Nanobody mutations at a site on a bacterial DUF302 domain-containing protein

The site on this bacterial DUF302 domain-containing protein posed a problem of mixed chemistry: a binder had to cover nonpolar side chains on helices, strands and loops while compensating neighboring polar groups for the water they lost. All structures and binding effects described here came from computation, not measurement.

Target sequence: MKCGLKKKVTLPFAQSIANIKKELSNEGFLVLTEFNMRAILKDALGVEFESYILLGVLNPAFTHRILISQKEAGIFLPIQIAIYEEFGEIWVCSELASDSMGGAENPQLADIAAEMDISIGRAMERV

Starting nanobody (VHH) sequence: QVQLVESGGGSVQPGGSLRLSCVVSGYISSINEMGWFRQVPGKGLEWVSGIYTRSGKTYYADSVKGRFTISQDNAKNTVYLQMNSLKPEDTAMYYCAAYSYDGPFIALEEYWGKGTQVTVSS

Folding the sequences together gives this model.
């Protein structure tokens, strides 16, 4: 399957992560989790893998609105954003809130998810 | 205790040049990348230039491409930023950053200097 938003970036790997964190912060997102998949795979399995960081990000204002609208929707948070190397290129790949929360059964939640997708998109445009 | 110390900042007129240096000292297992960021007061941090320390491959923000050159001297644990054709909009505090992600810990390690001021004004 594909991620919701995907972009090639022209910065070194770690510097791309620093830049996306800054742009997410400008949109009100906090980085709550950071998983170094290369390090995890090396430690757990002894295998080498290309550089891969998975970020879990959360905007408190959107989160508050989401949880008031439908409390169980919290299982779709934080939003996952992957930064990884593939064939010498650095990619940023973000899920969309609307893919999980955009269903017609709760139009208020769907509207919030769409707004959050736009906010994430602005951050990714500036990376 | 890793330390990054920037130097070479100062005041210059438009069209002038400056060379920034960043010296890395202390114990570190491996530095994979080094780069330069800048910040205008009241604004966010802006990436300027980066280098992979092993391959020497260099990268530049569009706003500085053709004017700035990043380079390294591994014998001196130093990274440089040669800034030519400086403009008033280049005025900022410039920070050096170093990144390690091949170490024994799961987390990406990042280290920052305290910055050096660059002022471009007539």
């Amino acid at each position: 399957m594909k991620c919701g938003l995907k972009k090639k970036v022209t910065l070194p790997f770690a510097q791309s992560i620093a830049n996306i964190k800054k742009e997410l912060s400008n949109e009100g997102f906090l980085v709550l989790t950071e998983f170094n998949m290369r390090a995890i795979l090396k430690d757990a399995l002894g295998v080498e893998f290309e550089s891969y960081i998975l970020l879990g990000v959360l905007n408190p204002a959107f989160t508050h609105r989401i949880l008031i609208s439908q409390k169980e929707a919290g299982i779709f948070l934080p939003i996952q954003i992957a930064i990884y190397e593939e064939f010498g290129e650095i990619w940023v790949c973000s899920e969309l809130a609307s893919d999980s929360m955009g269903g017609a059964e709760n139009p208020q939640l769907a509207d919030i998810a769409a707004e959050m997708d736009i906010s994430i998109g602005r951050a990714m445009e500036r990376v | 205790q890793v330390q990054l110390v920037e130097s070479g900042g100062g005041s210059v007129q438009p069209g002038g040049s400056l060379r920034l240096s960043c010296v890395v000292s202390g114990y570190i297992s491996s530095i994979n990348e080094m780069g330069w960021f800048r910040q205008v007061p009241g604004k966010g941090l802006e990436w300027v230039s980066g280098i992979y320390t092993r391959s020497g491959k260099t990268y530049y923000a569009d706003s500085v491409k053709g004017r700035f050159t990043i380079s390294q001297d591994n014998a001196k644990n130093t990274v440089y930023l040669q800034m030519n054709s400086l403009k008033p909009e280049d005025t900022a505090m410039y920070y050096c950053a170093a990144y390690s992600y091949d170490g024994p810990f799961i987390a990406l390690e990042e280290y920052w200097g305290k910055g050096t001021q660059v002022t471009v004004s007539s």

Numbering is sequential along each chain, not by an antibody scheme, and residues belong to the nanobody unless marked as the target's. Each step mutated the template, the best design up to that point, and was compared with it.

Step 1 introduced G35Y/Y59W. G35 in CDR1 had grazed target Q15, and Y59 in CDR2 had lain against target loop residues T10, L11 and P12. The pair ranked far worse and yielded no reliable pose. Both side chains grew, so either may have caused crowding.

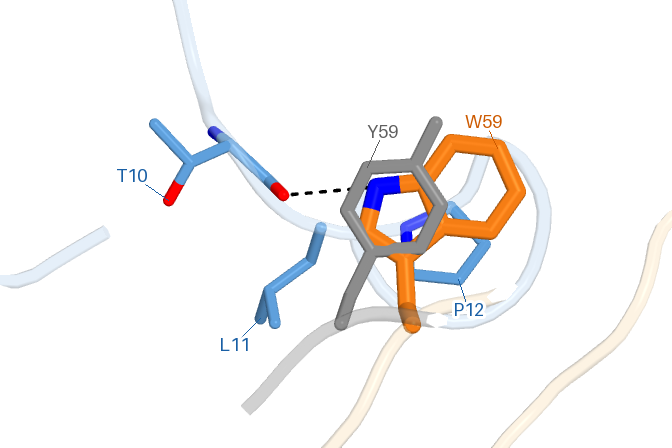
Y59W beside target T10, L11 and P12, with the old side chain gray, the new one orange and target residues blue. Each close-up shows one of several predicted models, with close polar atoms joined by dashes; a bond that most other predictions lack is treated as absent in the text.

Step 2, Y99L, replaced a CDR3 tyrosine resting on target helix residues A14 and Q15. It was predicted to be severely damaging, and the nanobody could not be placed with confidence. The shorter, branched leucine probably could not reproduce the ring's fit.

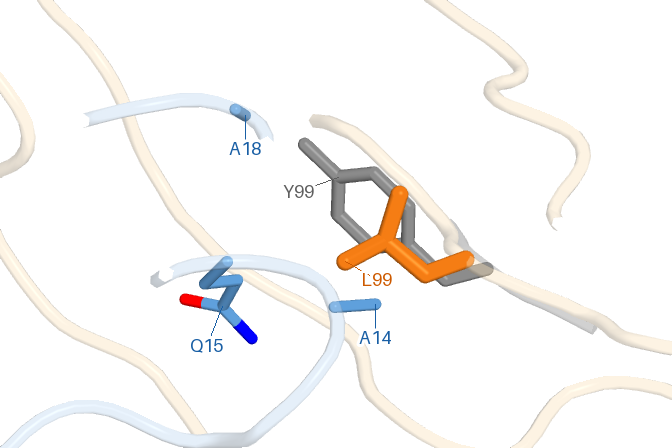
Y99L, overlaid on the earlier pose, with target A14, Q15 and A18.

In step 3, E33G removed a CDR1 side chain that contacted target P12, F13 and A14 and hydrogen-bonded to target Q15 and the backbone of target F13, A14 and Q15. The variant came out far behind in the prediction, with no dependable pose. Carboxylates suit the free backbone NH groups at the start of a helix, and glycine presumably forfeited this cap.

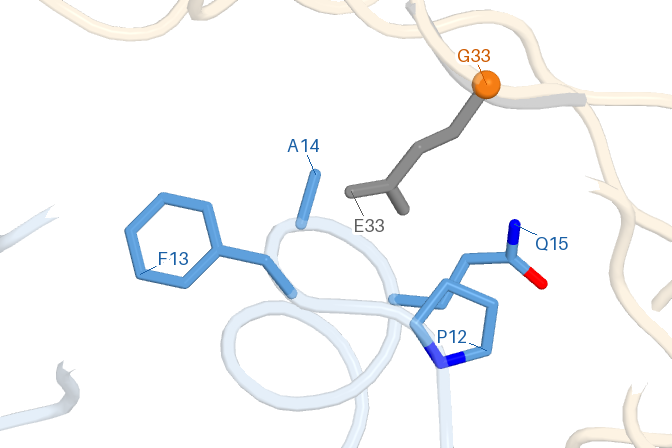
E33G, overlaid on the earlier pose, with target P12 through Q15.

Step 4 combined Y52R/Y59F in CDR2. Y52 had touched target P12 and hydrogen-bonded to the target F13 backbone, while Y59 had covered target T10 through P12. Binding was predicted to weaken greatly. No credible complex emerged to show which mutation was responsible.

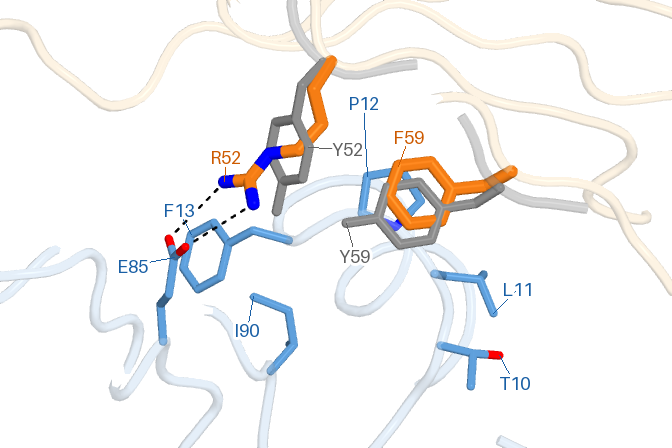
Y52R/Y59F with target T10 through F13, E85 and I90.

Step 5, G50D/Y99L, changed a CDR2 glycine that skimmed target P12 and Q15, along with the tyrosine on target A14 and Q15. It ranked far worse and had no trustworthy pose. Y99L alone had done likewise, so the aspartate's effect remained unknown.

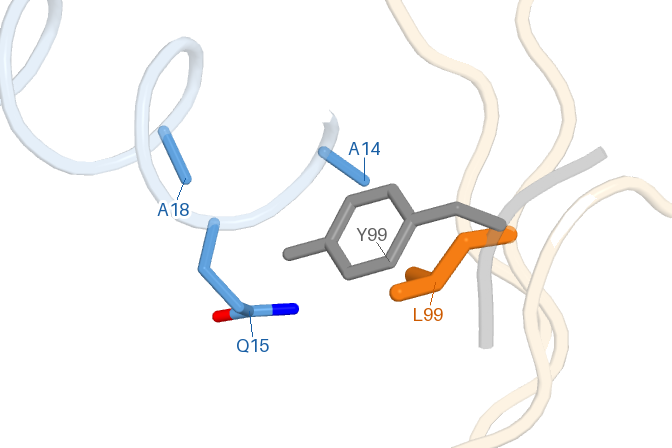
Y99L with target A14, Q15 and A18.

Step 6 tested G35Y/Y101F, altering the glycine near target Q15 and a CDR3 tyrosine lying on target F13 and A14. The variant underperformed heavily in silico, and its placement was uncertain. G35Y, shared with step 1, was a plausible cause but was not isolated.

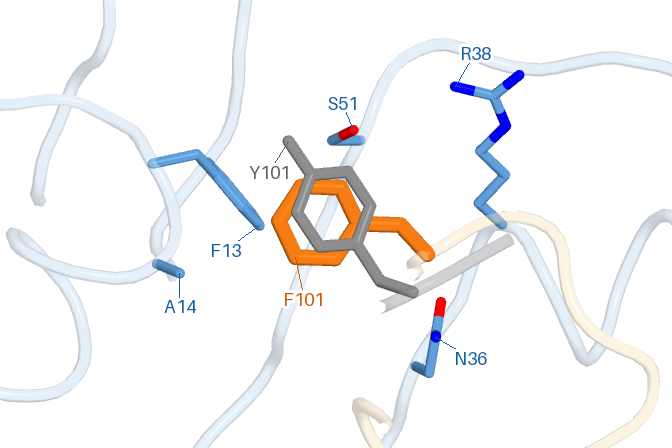
Y101F with target F13, A14, N36 and R38.

Step 7 placed G103K in CDR3, where glycine had made no persistent target contact. It ranked better and became the template. The pose shifted and the K103 backbone hydrogen-bonded to target N36. W47 gained contact with target P12, Y52 with target F13, and Y99 a hydrogen bond to target Q15, while E33 lost its bonds to target Q15 and its packing against target F13. The benefit may have come from a changed loop conformation, since lysine formed no salt bridge.

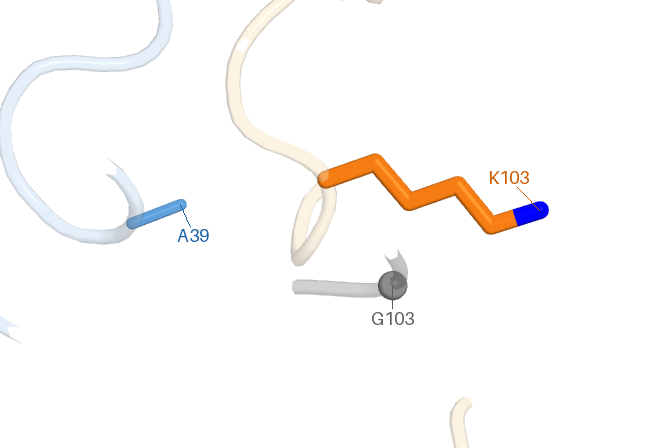
G103K near target A39, with the old binder overlaid on the new pose.

Step 8 made Y101D. The tyrosine had covered target F13 and A14, its backbone now bonded to target N36 and R38. The mutation was predicted to be highly damaging and left no reliable pose. Placing a charge against that nonpolar patch was probably costly.

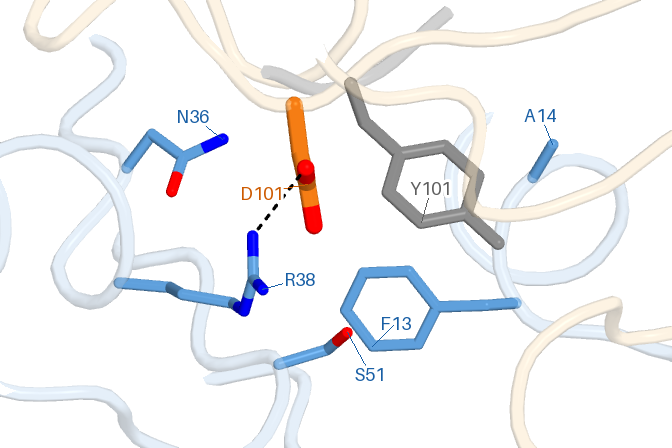
Y101D with target F13, A14, N36 and R38.

Step 9, E33V/Y101N, replaced the same tyrosine and the glutamate bonded to the backbone of target F13 and A14. The pair fell far behind in the prediction, without a settled pose. Valine cannot cap a helix, which may have sufficed, although asparagine could have contributed.

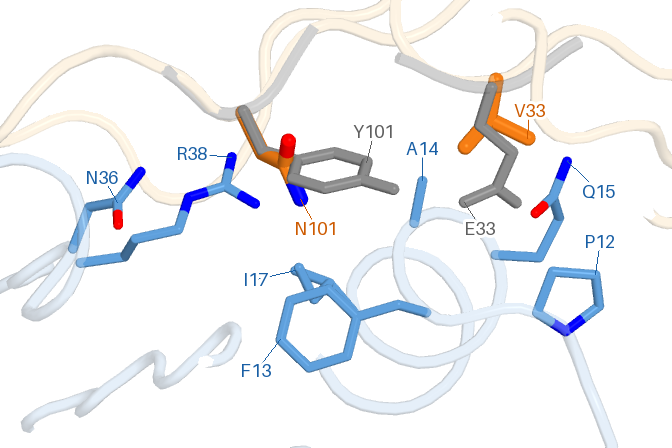
E33V/Y101N with target P12 through Q15, N36 and R38.

In step 10, Y52V/Y59H exchanged tyrosines that both touched target P12, with Y52 also contacting target F13 and bonding to its backbone. This variant ranked worse. H59 still reached target P12, but V52 made no lasting contact, suggesting that valine was too short.

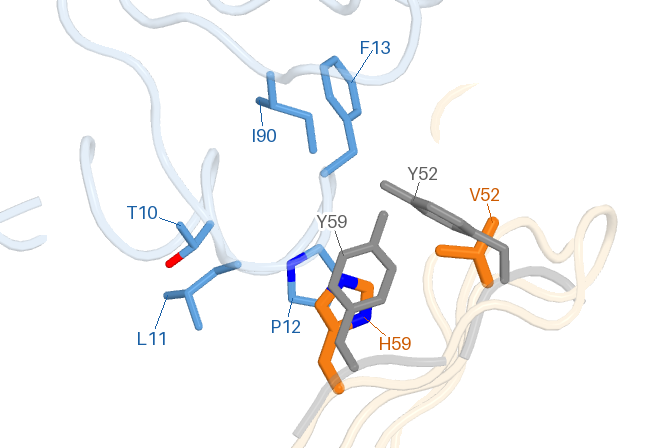
Y52V/Y59H with target T10 through F13 and I90.

Step 11 introduced F105Y/I106F in CDR3, where F105 had leaned on target F35 and I106 had brushed target E34 and N36. Predicted binding weakened sharply. Y105 instead contacted and hydrogen-bonded to target D43, and F106 only grazed target N36. E33 recovered its earlier contacts, but F37, W47 and Y99 lost some of theirs. The hydroxyl or the added bulk may have displaced the loop.

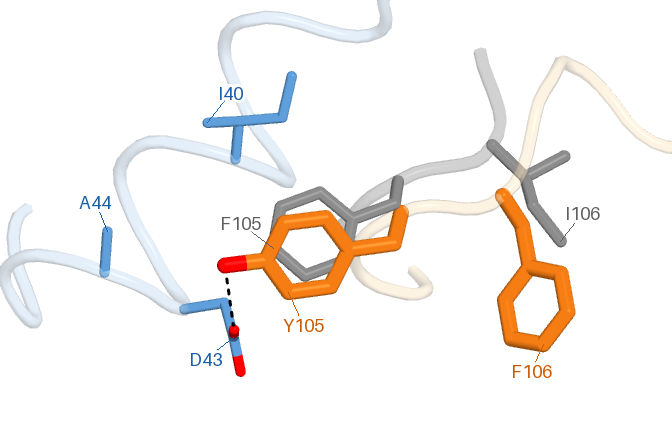
F105Y/I106F with target I40, D43 and A44, the old binder overlaid on the new pose.

Step 12 paired G56S/L108Y. G56 in CDR2 had lacked a steady partner, and L108 in CDR3 had touched target A14 and I17. The pair was predicted to be advantageous, and both mutations were carried forward. Y108 extended its coverage to target A18. S56 stayed off the target, although neighboring K57 gained a hydrogen bond to the target G88 backbone. Broader aromatic packing on the helix was a likely contributor, but the mutations were not separated.

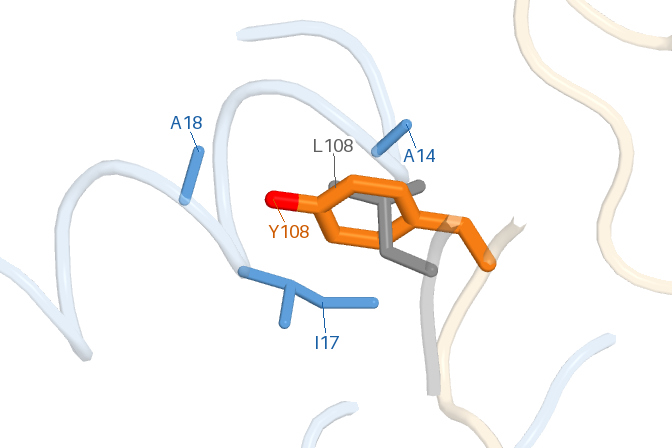
L108Y with target A14, I17 and A18.

Step 13, Y101F/I106L, altered the tyrosine over target F13 and A14 and the isoleucine bordering target E34 and N36. It ranked far worse. F101 kept its packing but lost the backbone bond to target R38, and L106 remained peripheral. E33 lost a bond to the target Q15 backbone, regained in step 12. These modest differences did not readily explain so large a drop.

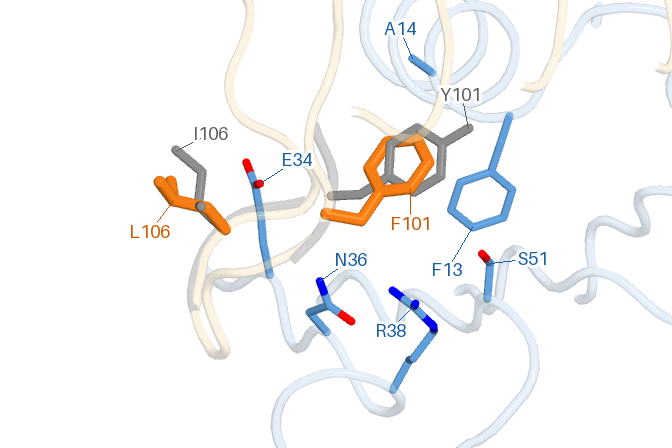
Y101F/I106L with target F13, A14, E34, N36 and R38.

Step 14 applied Y52M/Y101G to the tyrosine on target P12 and F13 and the one on target F13 and A14. The pair was predicted to be tolerated, ranking about level, and the template was unchanged. M52 preserved the packing without the hydrogen bond, G101 kept only a backbone bond to target N36, and K57 gained a salt bridge to target E89. Neither ring appeared indispensable here, though gains may have masked losses.

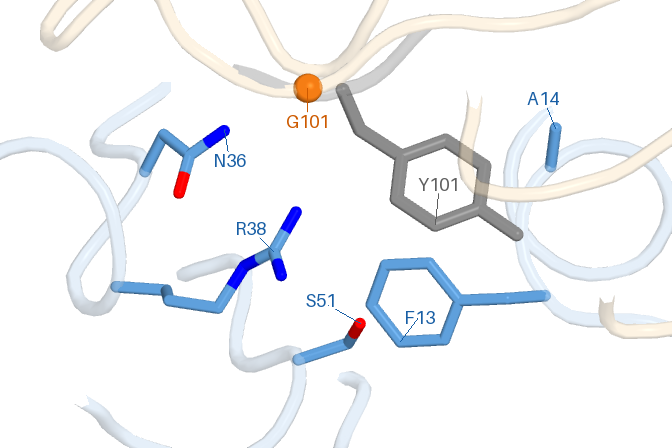
Y101G with target F13, A14, N36 and R38.

In step 15, Y52K/Y99S changed Y52, on target P12 and F13, and Y99, on target A14. The variant underperformed by a wide margin in silico and could not be positioned reliably. Loss of the Y99 ring, as in step 2, may have been enough, whatever the cost of lysine beside nonpolar residues.

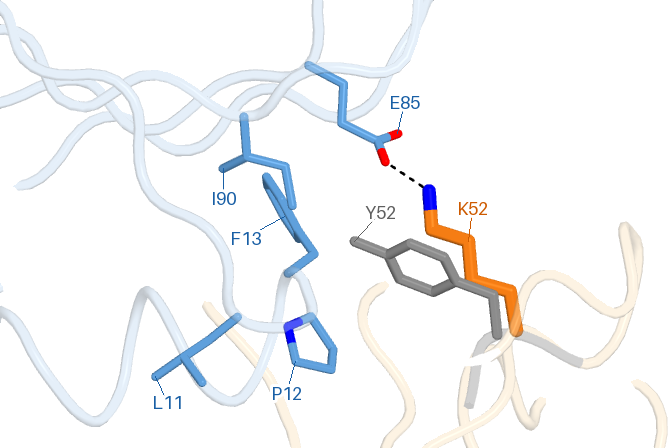
Y52K with target L11, P12, F13, E85 and I90.

Step 16 made N32R/S100T. N32 in CDR1 had lightly touched target R38, and S100 in CDR3 had no regular target contact. The pair came out ahead in the prediction and entered the template. T100 remained uninvolved and R32 sat near the like charge of target R38, so direct contacts did not explain the gain. It may have been indirect: E33 and the M34 backbone gained hydrogen bonds to target Q15, although F37 and W47 stopped packing against it.

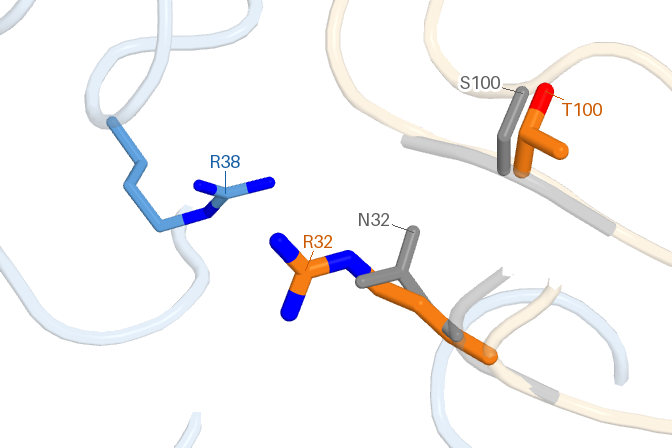
N32R/S100T with target R38.

Step 17, K103L/P104F, replaced CDR3 residues whose backbones bonded to target N36, with P104 also nestled against target A39 and I40. It was predicted to be strongly damaging. Both bonds disappeared, L103 made no stable contact and F104 scarcely reached target A39. The loop had probably lost the shape that presented its backbone to the target.

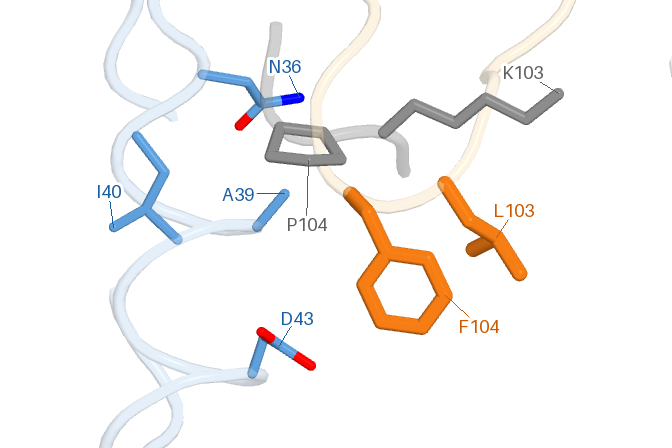
K103L/P104F with target N36, A39, I40 and D43.

Step 18 introduced A107T in CDR3, where alanine had fitted against target I17, E34 and I53, its backbone bonded to target E34. The variant ranked far worse. T107 added hydrogen bonds to target K21 and E34, but F105 lost contact with target I40. The branched, polar side chain may have cost more in crowding and desolvation than its bonds returned.

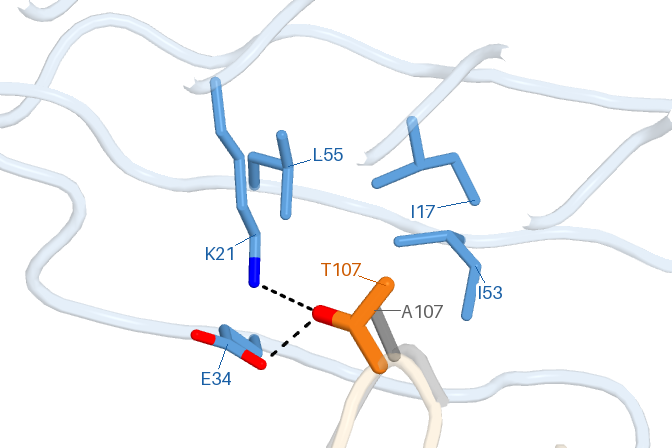
A107T with target I17, K21, E34, I53 and L55.

The best design was that of step 16, carrying N32R/G56S/S100T/G103K/L108Y. It ranked far better than the starting nanobody, and its interface was predicted with confidence.

Final sequence: QVQLVESGGGSVQPGGSLRLSCVVSGYISSIREMGWFRQVPGKGLEWVSGIYTRSSKTYYADSVKGRFTISQDNAKNTVYLQMNSLKPEDTAMYYCAAYTYDKPFIAYEEYWGKGTQVTVSS

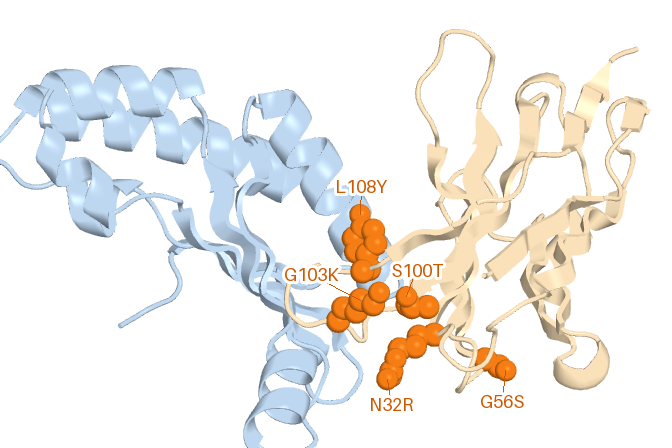
The final complex, with the target pale blue, the binder pale orange and side chains differing from the start as orange spheres.

Overall, the predictions favored a binder that capped the target helix at F13 through Q15 with glutamate at position 33 and covered its side with tyrosine at 99 and, less certainly, 108. W47, Y52 and Y59 lined the preceding target loop, and position 52 appeared to need a long, uncharged side chain. In CDR3, they favored lysine at 103 and proline at 104, presenting backbone to target N36, followed by phenylalanine at 105 against target F35 and I40 and a small alanine at 107.

The predictions argued against glycine at 33, leucine at 99, aspartate at 101 and threonine at 107. Tyrosine at 35, positive charge at 52 and substitutions at 59 or 104 through 106 were also disfavored, though only in combinations. Extra side-chain hydrogen bonds did not ensure a better rank, and preserving the helix cap and the fit of CDR3 appeared to matter more.